Q: The target is a septal ring lytic transglycosylase RlpA family protein from Solirubrobacterales, possibly just one domain of it.

Target sequence: MSRERGAVRVGQDASYAGRVAGAPRDLRVRLELRRDGRWRTVDRDVVSRGGRFHLEADVNRTGYALARVRVVNSSTVKGDSERVARVHGFRAAYASYYGPGLYGGALACGGRLSPGTIGVAHKTLPCGTRLTFRVGNRQVRARVIDRGPYVGGREFDLTSATRNALGFGDVGTVLVDR

Starting minibinder: FKLSDKQKEKIRKAIKRFPKNVREAPDLVLEDIEDNGKSQEQAVSALKKLKYTTKMLPKNLPKELIRIVLGLL

A: All structures and outcomes here are computed, and none rests on a binding measurement.

Q: Is the predicted effect of Glu41→Arg/Lys48→Pro/Tyr52→Phe on the binder's affinity positive, negative, or null?

A: Strongly negative, with no reliable bound structure, so the starting design remains the template for further changes. All three sit in helix 3. Glu41 forms a salt bridge with target Arg112, which arginine would probably repel. Lys48 only grazes the target, but proline could distort the helix. Phenylalanine lacks the hydroxyl of Tyr52, a residue that hydrogen-bonds to the target's Pro100 backbone. No one change can be singled out.

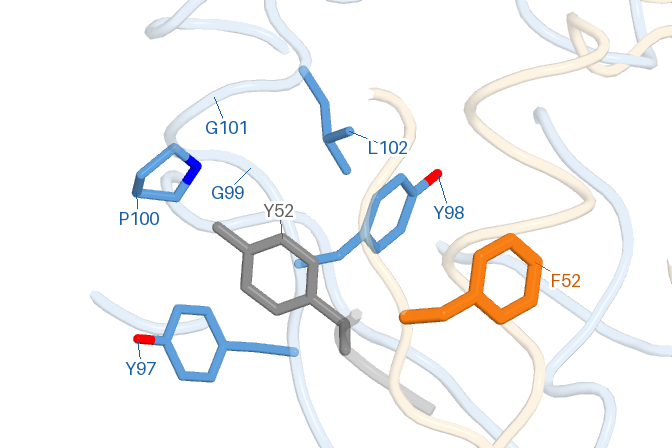
Tyr52→Phe overlaid on the template's pose near Tyr98, Pro100 and Leu102, with the old side chain gray, the new one orange and target residues blue. Dashes in these pictures mark polar contacts in a single prediction; the text goes by what most predictions agree on, which may be fewer bonds.

Q: Would you classify Ala25→Val/Lys49→Phe as affinity-enhancing, affinity-reducing, or neutral?

A: Sharply affinity-reducing in the prediction, which yields no trustworthy complex. Ala25, in helix 2, brushes target Tyr150. Lys49, in helix 3, lies against target Tyr98 and Leu102, pairs with Asp146 and hydrogen-bonds to the Arg147 backbone. Phenylalanine offers neither charge nor a hydrogen-bond donor, a plausible cause, though the valine may contribute.

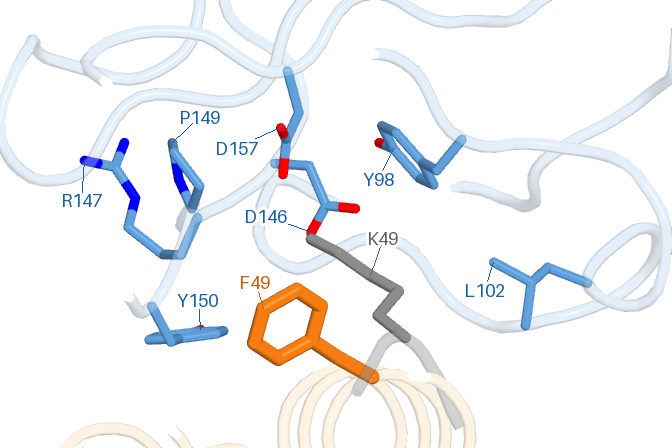
Lys49→Phe overlaid on the template's pose among target Tyr98, Leu102, Asp146 and Arg147.

Q: Is Val29→Leu/Lys51→Glu/Thr53→Met likely to strengthen binding?

A: No, it is predicted to weaken it greatly, and the binder's placement becomes uncertain. Val29 in helix 2 and Thr53 in helix 3 both rest on target Tyr150, so longer side chains may crowd that ring. The charge reversal at Lys51, which hardly reaches the target, could matter too.

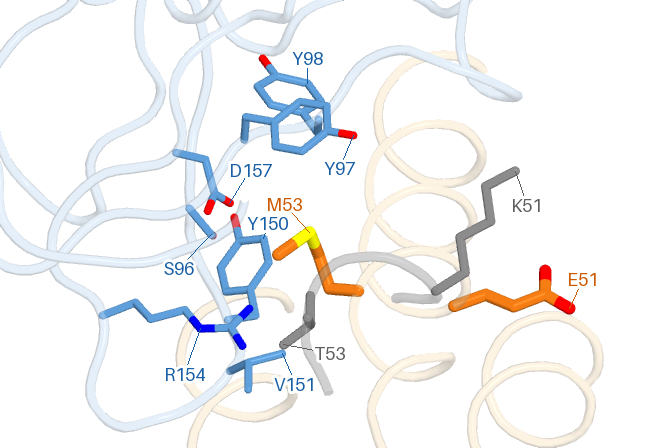
Thr53→Met and Lys51→Glu with target Tyr98, Tyr150, Val151 and Arg154.

Q: Is the computed effect of Tyr52→Ala positive, negative, or null?

A: Positive, and this candidate becomes the template. Tyrosine contacts target Tyr98, Pro100 and Leu102, whereas alanine keeps only Leu102. Binder Lys49 switches its salt bridge from Asp146 to Asp157, Ser45 meets Gly105 and Thr54 meets Val151, although Asp32 loses its hold on Tyr150. Removing the ring may let helix 3 settle more favorably.

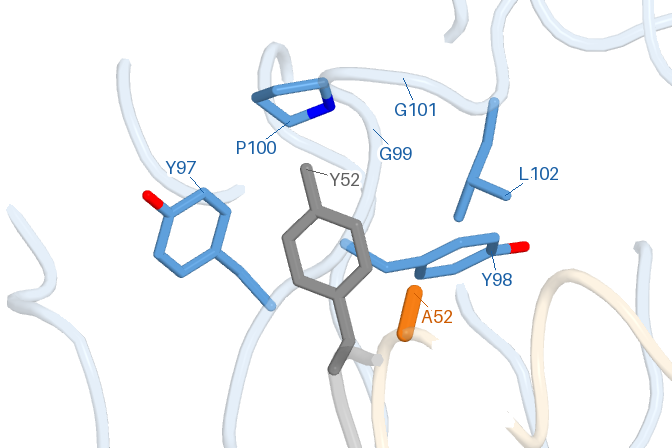
Tyr52→Ala beside target Tyr98, Pro100 and Leu102.

Q: How would you classify Glu41→Asn?

A: Affinity-reducing, by prediction, so glutamate stays. It lies against target Ala106 and forms a salt bridge with Arg112, while the shorter, neutral asparagine scarcely reaches either. As a lone change, this suggests that the position needs negative charge, reach, or both.

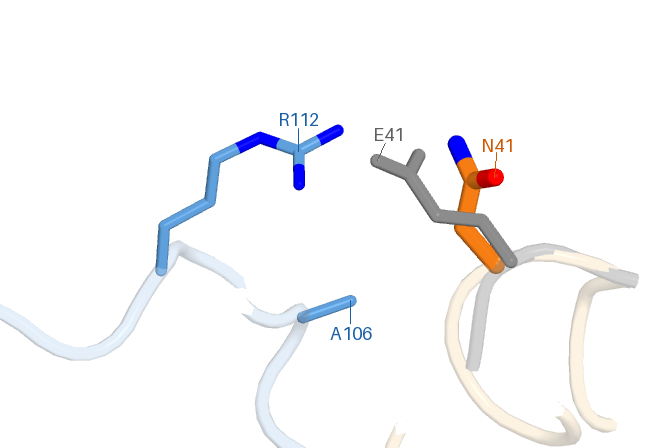
Glu41→Asn near target Ala106 and Arg112.

Q: Is Asn21→Asp/Ala52→Tyr likely to strengthen binding?

A: No, the prediction is weaker binding, and the template stands. Position 21, in helix 2, has no lasting target contact either way. Tyrosine regains target Tyr98 and Pro100, but binder Lys49 returns from Asp157 to Asp146. That largely undoes the alanine's effects, making tyrosine the likelier cause.

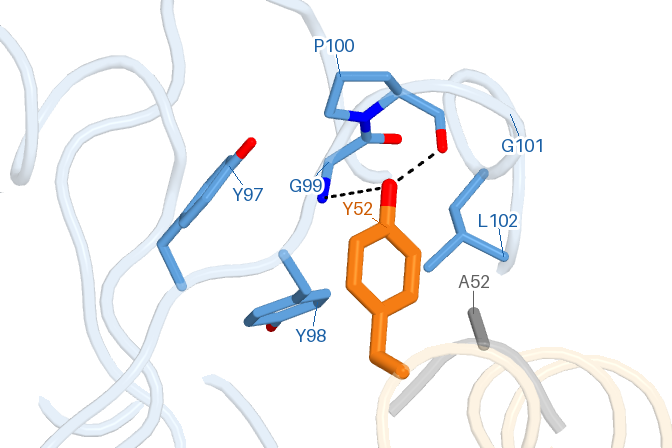
Ala52→Tyr beside target Tyr98, Pro100 and Leu102.

Q: Is the expected effect of Phe1→Met/Arg12→Lys/Thr54→Pro positive, negative, or null?

A: Very negative, with no dependable binding arrangement. Phe1 at the terminus and Arg12 in helix 1 make no regular contact with the target. Thr54, in the loop after helix 3, touches target Val151. Proline could reshape that loop, but the other changes might also disturb the binder's fold.

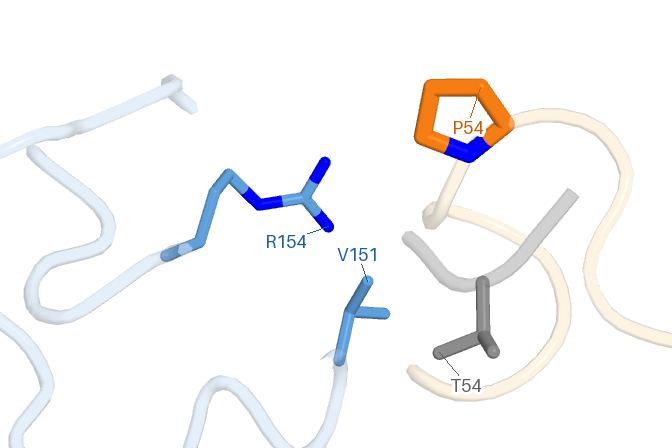
Thr54→Pro overlaid on the template's pose near target Val151 and Arg154.

Q: Which class fits Leu28→Ile/Val29→Ala/Ser39→Thr: enhancing, reducing, or neutral?

A: Strongly affinity-enhancing in the prediction, and all three enter the template. Positions 28 and 29, in helix 2, touch target Tyr150 before and after, while loop position 39 stays out of the interface. Binder Asp32 recovers its packing and hydrogen bond with Tyr150, and Asn36 now meets target Arg147. A smaller residue beside a differently branched one may cradle the ring better, though the credit belongs to the set.

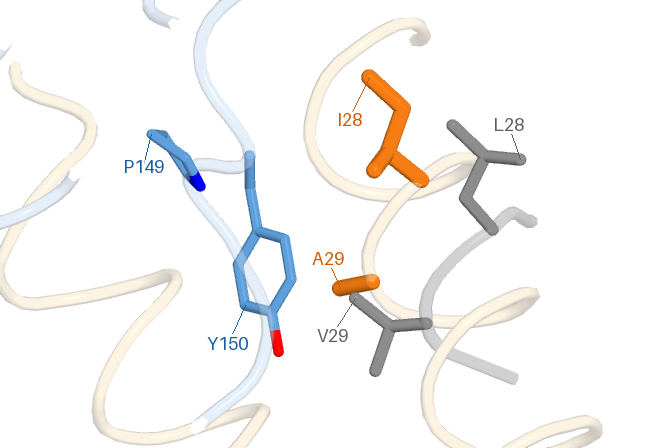
Leu28→Ile and Val29→Ala beside target Pro149 and Tyr150.

Q: Is Ala52→Tyr/Leu73→Asn likely to strengthen binding?

A: No, much weaker binding is predicted, and neither is kept. Tyrosine adds contacts with target Tyr98, Pro100 and Arg154, but binder Lys49 again trades Asp157 for Asp146, and Asn36 leaves Arg147. Terminal position 73 stays off the target, so any cost of losing its leucine is presumably indirect.

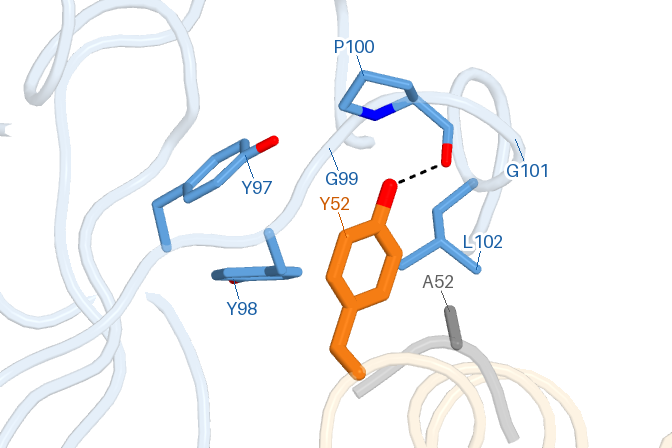
Ala52→Tyr with target Tyr98, Pro100 and Leu102.

Q: Is the modelled effect of Ile28→Leu/Thr54→Val positive, negative, or null?

A: Markedly negative, so the template holds. Leucine still touches target Tyr150, and valine adds Tyr150 to threonine's contact with Val151. However, binder Lys49 loses its packing on Leu102 and Asp157 while gaining a salt bridge to Asp146, and Asn36 slips from Arg147. Either change might be shifting the fit around Tyr150.

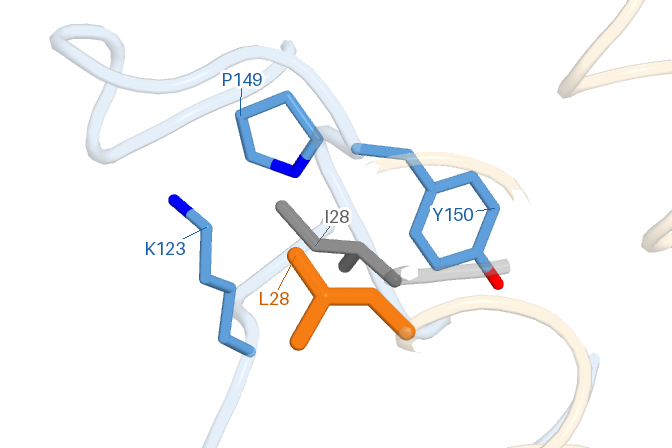
Ile28→Leu near target Lys123, Pro149 and Tyr150.

Q: How would you classify Asn36→Trp?

A: Strongly affinity-reducing, as computed, so asparagine stays. In the loop after helix 2, it rests on target Arg147, whereas tryptophan finds no stable partner. Binder Ala25 and Ala29 also lose Tyr150, and Asp32 loses Arg147. The bulky ring seems to unsettle the neighboring helix.

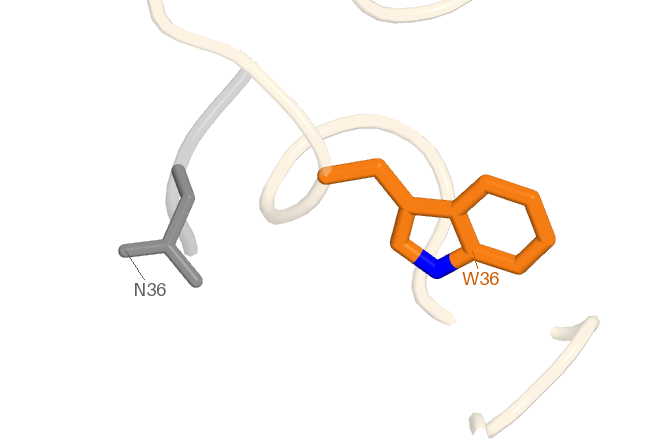
Asn36→Trp with the old binder overlaid on the new pose and no target residue near enough to draw.

Q: Is Asn36→His/Lys48→Ile/Lys49→Asn likely to strengthen binding?

A: No, a large loss is predicted, without a credible complex. Histidine alters the contact with target Arg147, and isoleucine replaces a peripheral lysine. The main suspect is position 49: lysine runs past target Tyr98, Leu102 and Tyr150 and pairs with Asp157, and asparagine has neither its length nor its charge.

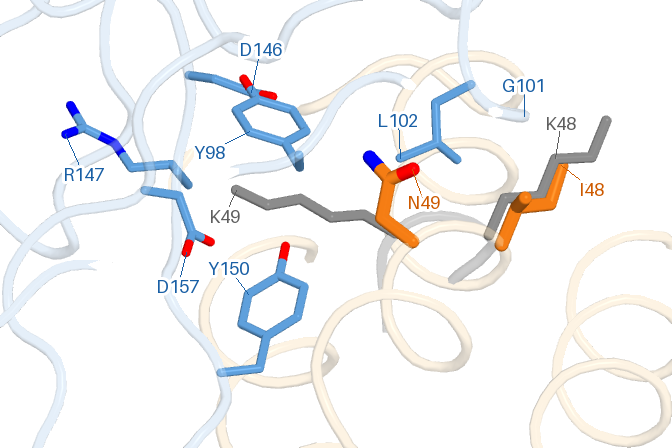
Lys49→Asn and Lys48→Ile overlaid on the template's pose near target Tyr98, Leu102 and Asp157.

Q: Is the predicted effect of Ser45→Asp/Ala46→His/Thr54→Ala positive, negative, or null?

A: Heavily negative, and the bound structure is unresolved. Ser45, in helix 3, hydrogen-bonds to the target's Ala106 backbone, and aspartate cannot donate a bond as a hydroxyl can. Histidine may crowd target Tyr150, which Ala46 just skims, and alanine at 54 offers Val151 less surface. Their shares cannot be separated.

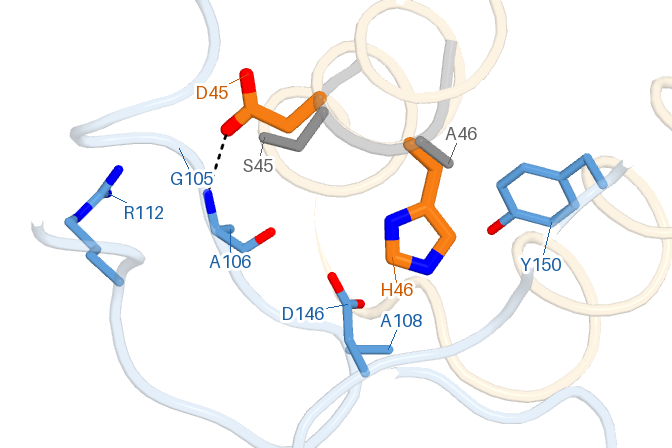
Ser45→Asp and Ala46→His near target Ala106, Arg112 and Tyr150.

Q: Would you class Asn21→Asp/Asp35→Asn as enhancing, reducing, or neutral?

A: Affinity-enhancing, according to the prediction, and both join the template. Neither helix 2 position holds a contact with the target, before or after. Elsewhere, binder Gln42 gains packing on target Ala108, and Ala46 on Tyr150. The contacts do not explain how these changes bring that about.

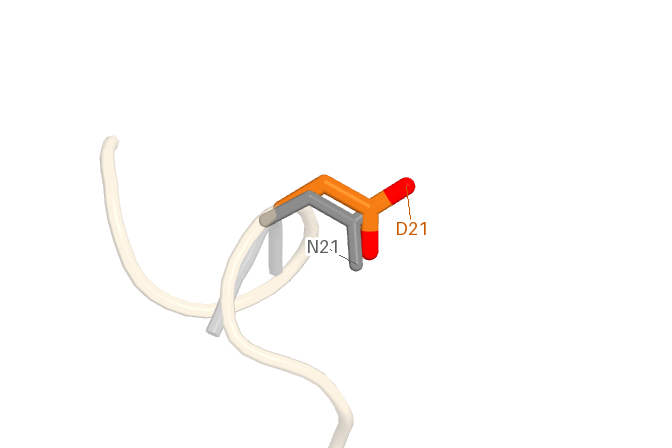
Asn21→Asp, with no target residue close enough to be drawn.

Q: Is Ala52→Tyr by itself likely to strengthen binding?

A: No, it is predicted to weaken it, so alanine stays. Here tyrosine touches only target Leu102, as alanine does. Binder Ile28 gains Val151 and Thr53 gains Tyr150, but Lys49 exchanges Asp157 for Asp146. That exchange accompanies every return of tyrosine, suggesting that a small residue here favors the pairing with Asp157.

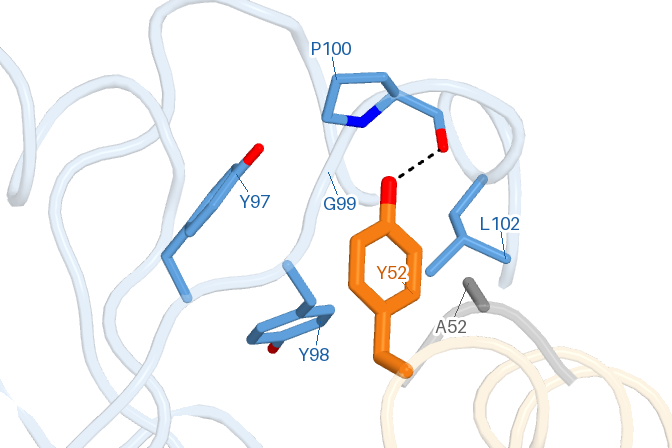
Ala52→Tyr near target Tyr98, Pro100 and Leu102, with the old binder overlaid on the new pose.

Q: Is the computed effect of Asp32→Ser/Thr53→Ile/Thr54→Ser positive, negative, or null?

A: Strongly negative, with no convincing placement on the target. Asp32 lies against target Arg147 and Tyr150 and hydrogen-bonds to the latter, which a shorter serine may fail to do. Both threonines make only glancing contact near Val151, but replacing them could still play a part.

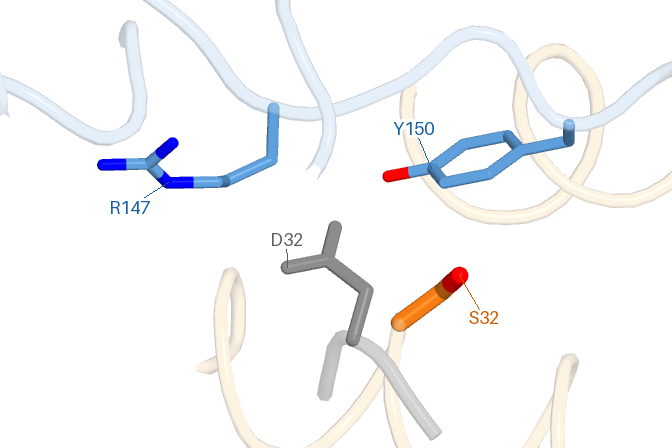
Asp32→Ser overlaid on the template's pose beside target Arg147 and Tyr150.

Q: How would you classify Ala29→Ile/Asn36→Asp/Lys49→Trp?

A: Severely affinity-reducing in the prediction, with no reliable complex. Isoleucine adds bulk against target Tyr150, and aspartate adds charge where Asn36 now only skims Lys123 and Arg147. Tryptophan cannot reproduce the salt bridge from Lys49 to target Asp157. Every candidate lacking this lysine fares badly, though each carries other changes too.

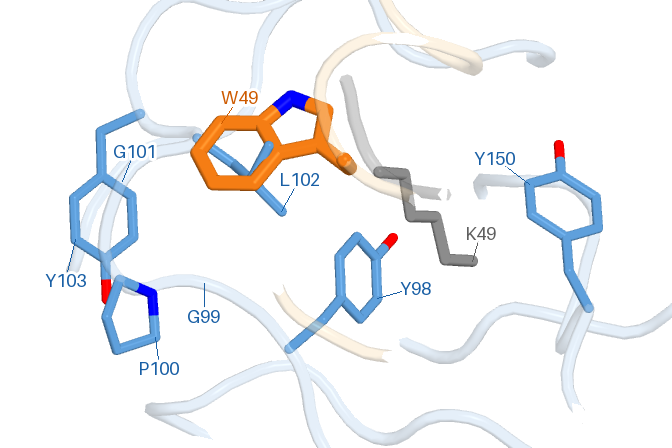
Lys49→Trp overlaid on the template's pose near target Tyr98, Leu102 and Tyr150.

Q: Which design comes out best overall?

A: The template carrying Asn21→Asp/Leu28→Ile/Val29→Ala/Asp35→Asn/Ser39→Thr/Tyr52→Ala. It is predicted to bind far better than the starting design, with a confidently modelled interface.

Final sequence: FKLSDKQKEKIRKAIKRFPKDVREAPDIALEDIENNGKTQEQAVSALKKLKATTKMLPKNLPKELIRIVLGLL

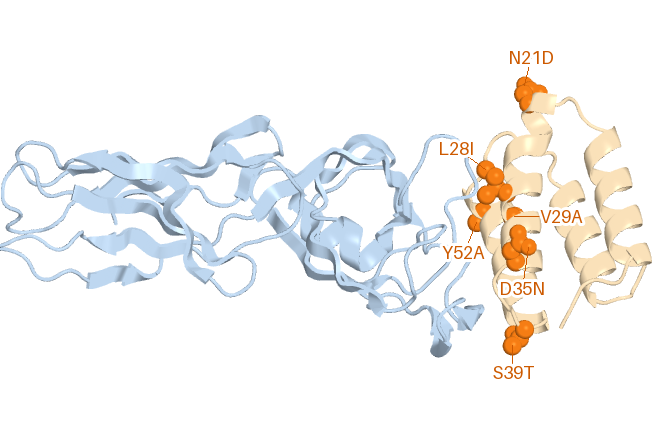
The whole final complex, with the target pale blue, the binder pale orange and side chains differing from the start as orange spheres.

Q: What does this target want from a binder?

A: The predictions favor a close fit around target Tyr150, formed by small alanines at binder positions 25, 29 and 46, hydrophobic Ile28 and Leu50, and a hydrogen bond from Asp32. Along helix 3, they favor a long, positive Lys49 reaching target Asp157 and the Arg147 backbone, and an acidic Glu41 facing Arg112. Polar Gln42 and Ser45 bond to the target backbone from Ala106 to Ala108, and a small Ala52 sits against Leu102.

Single changes argue against tyrosine at 52, tryptophan at 36 and asparagine at 41. Grouped changes suggest, less firmly, avoiding replacement of Lys49 or Asp32, extra bulk around target Tyr150, and proline in or just after helix 3.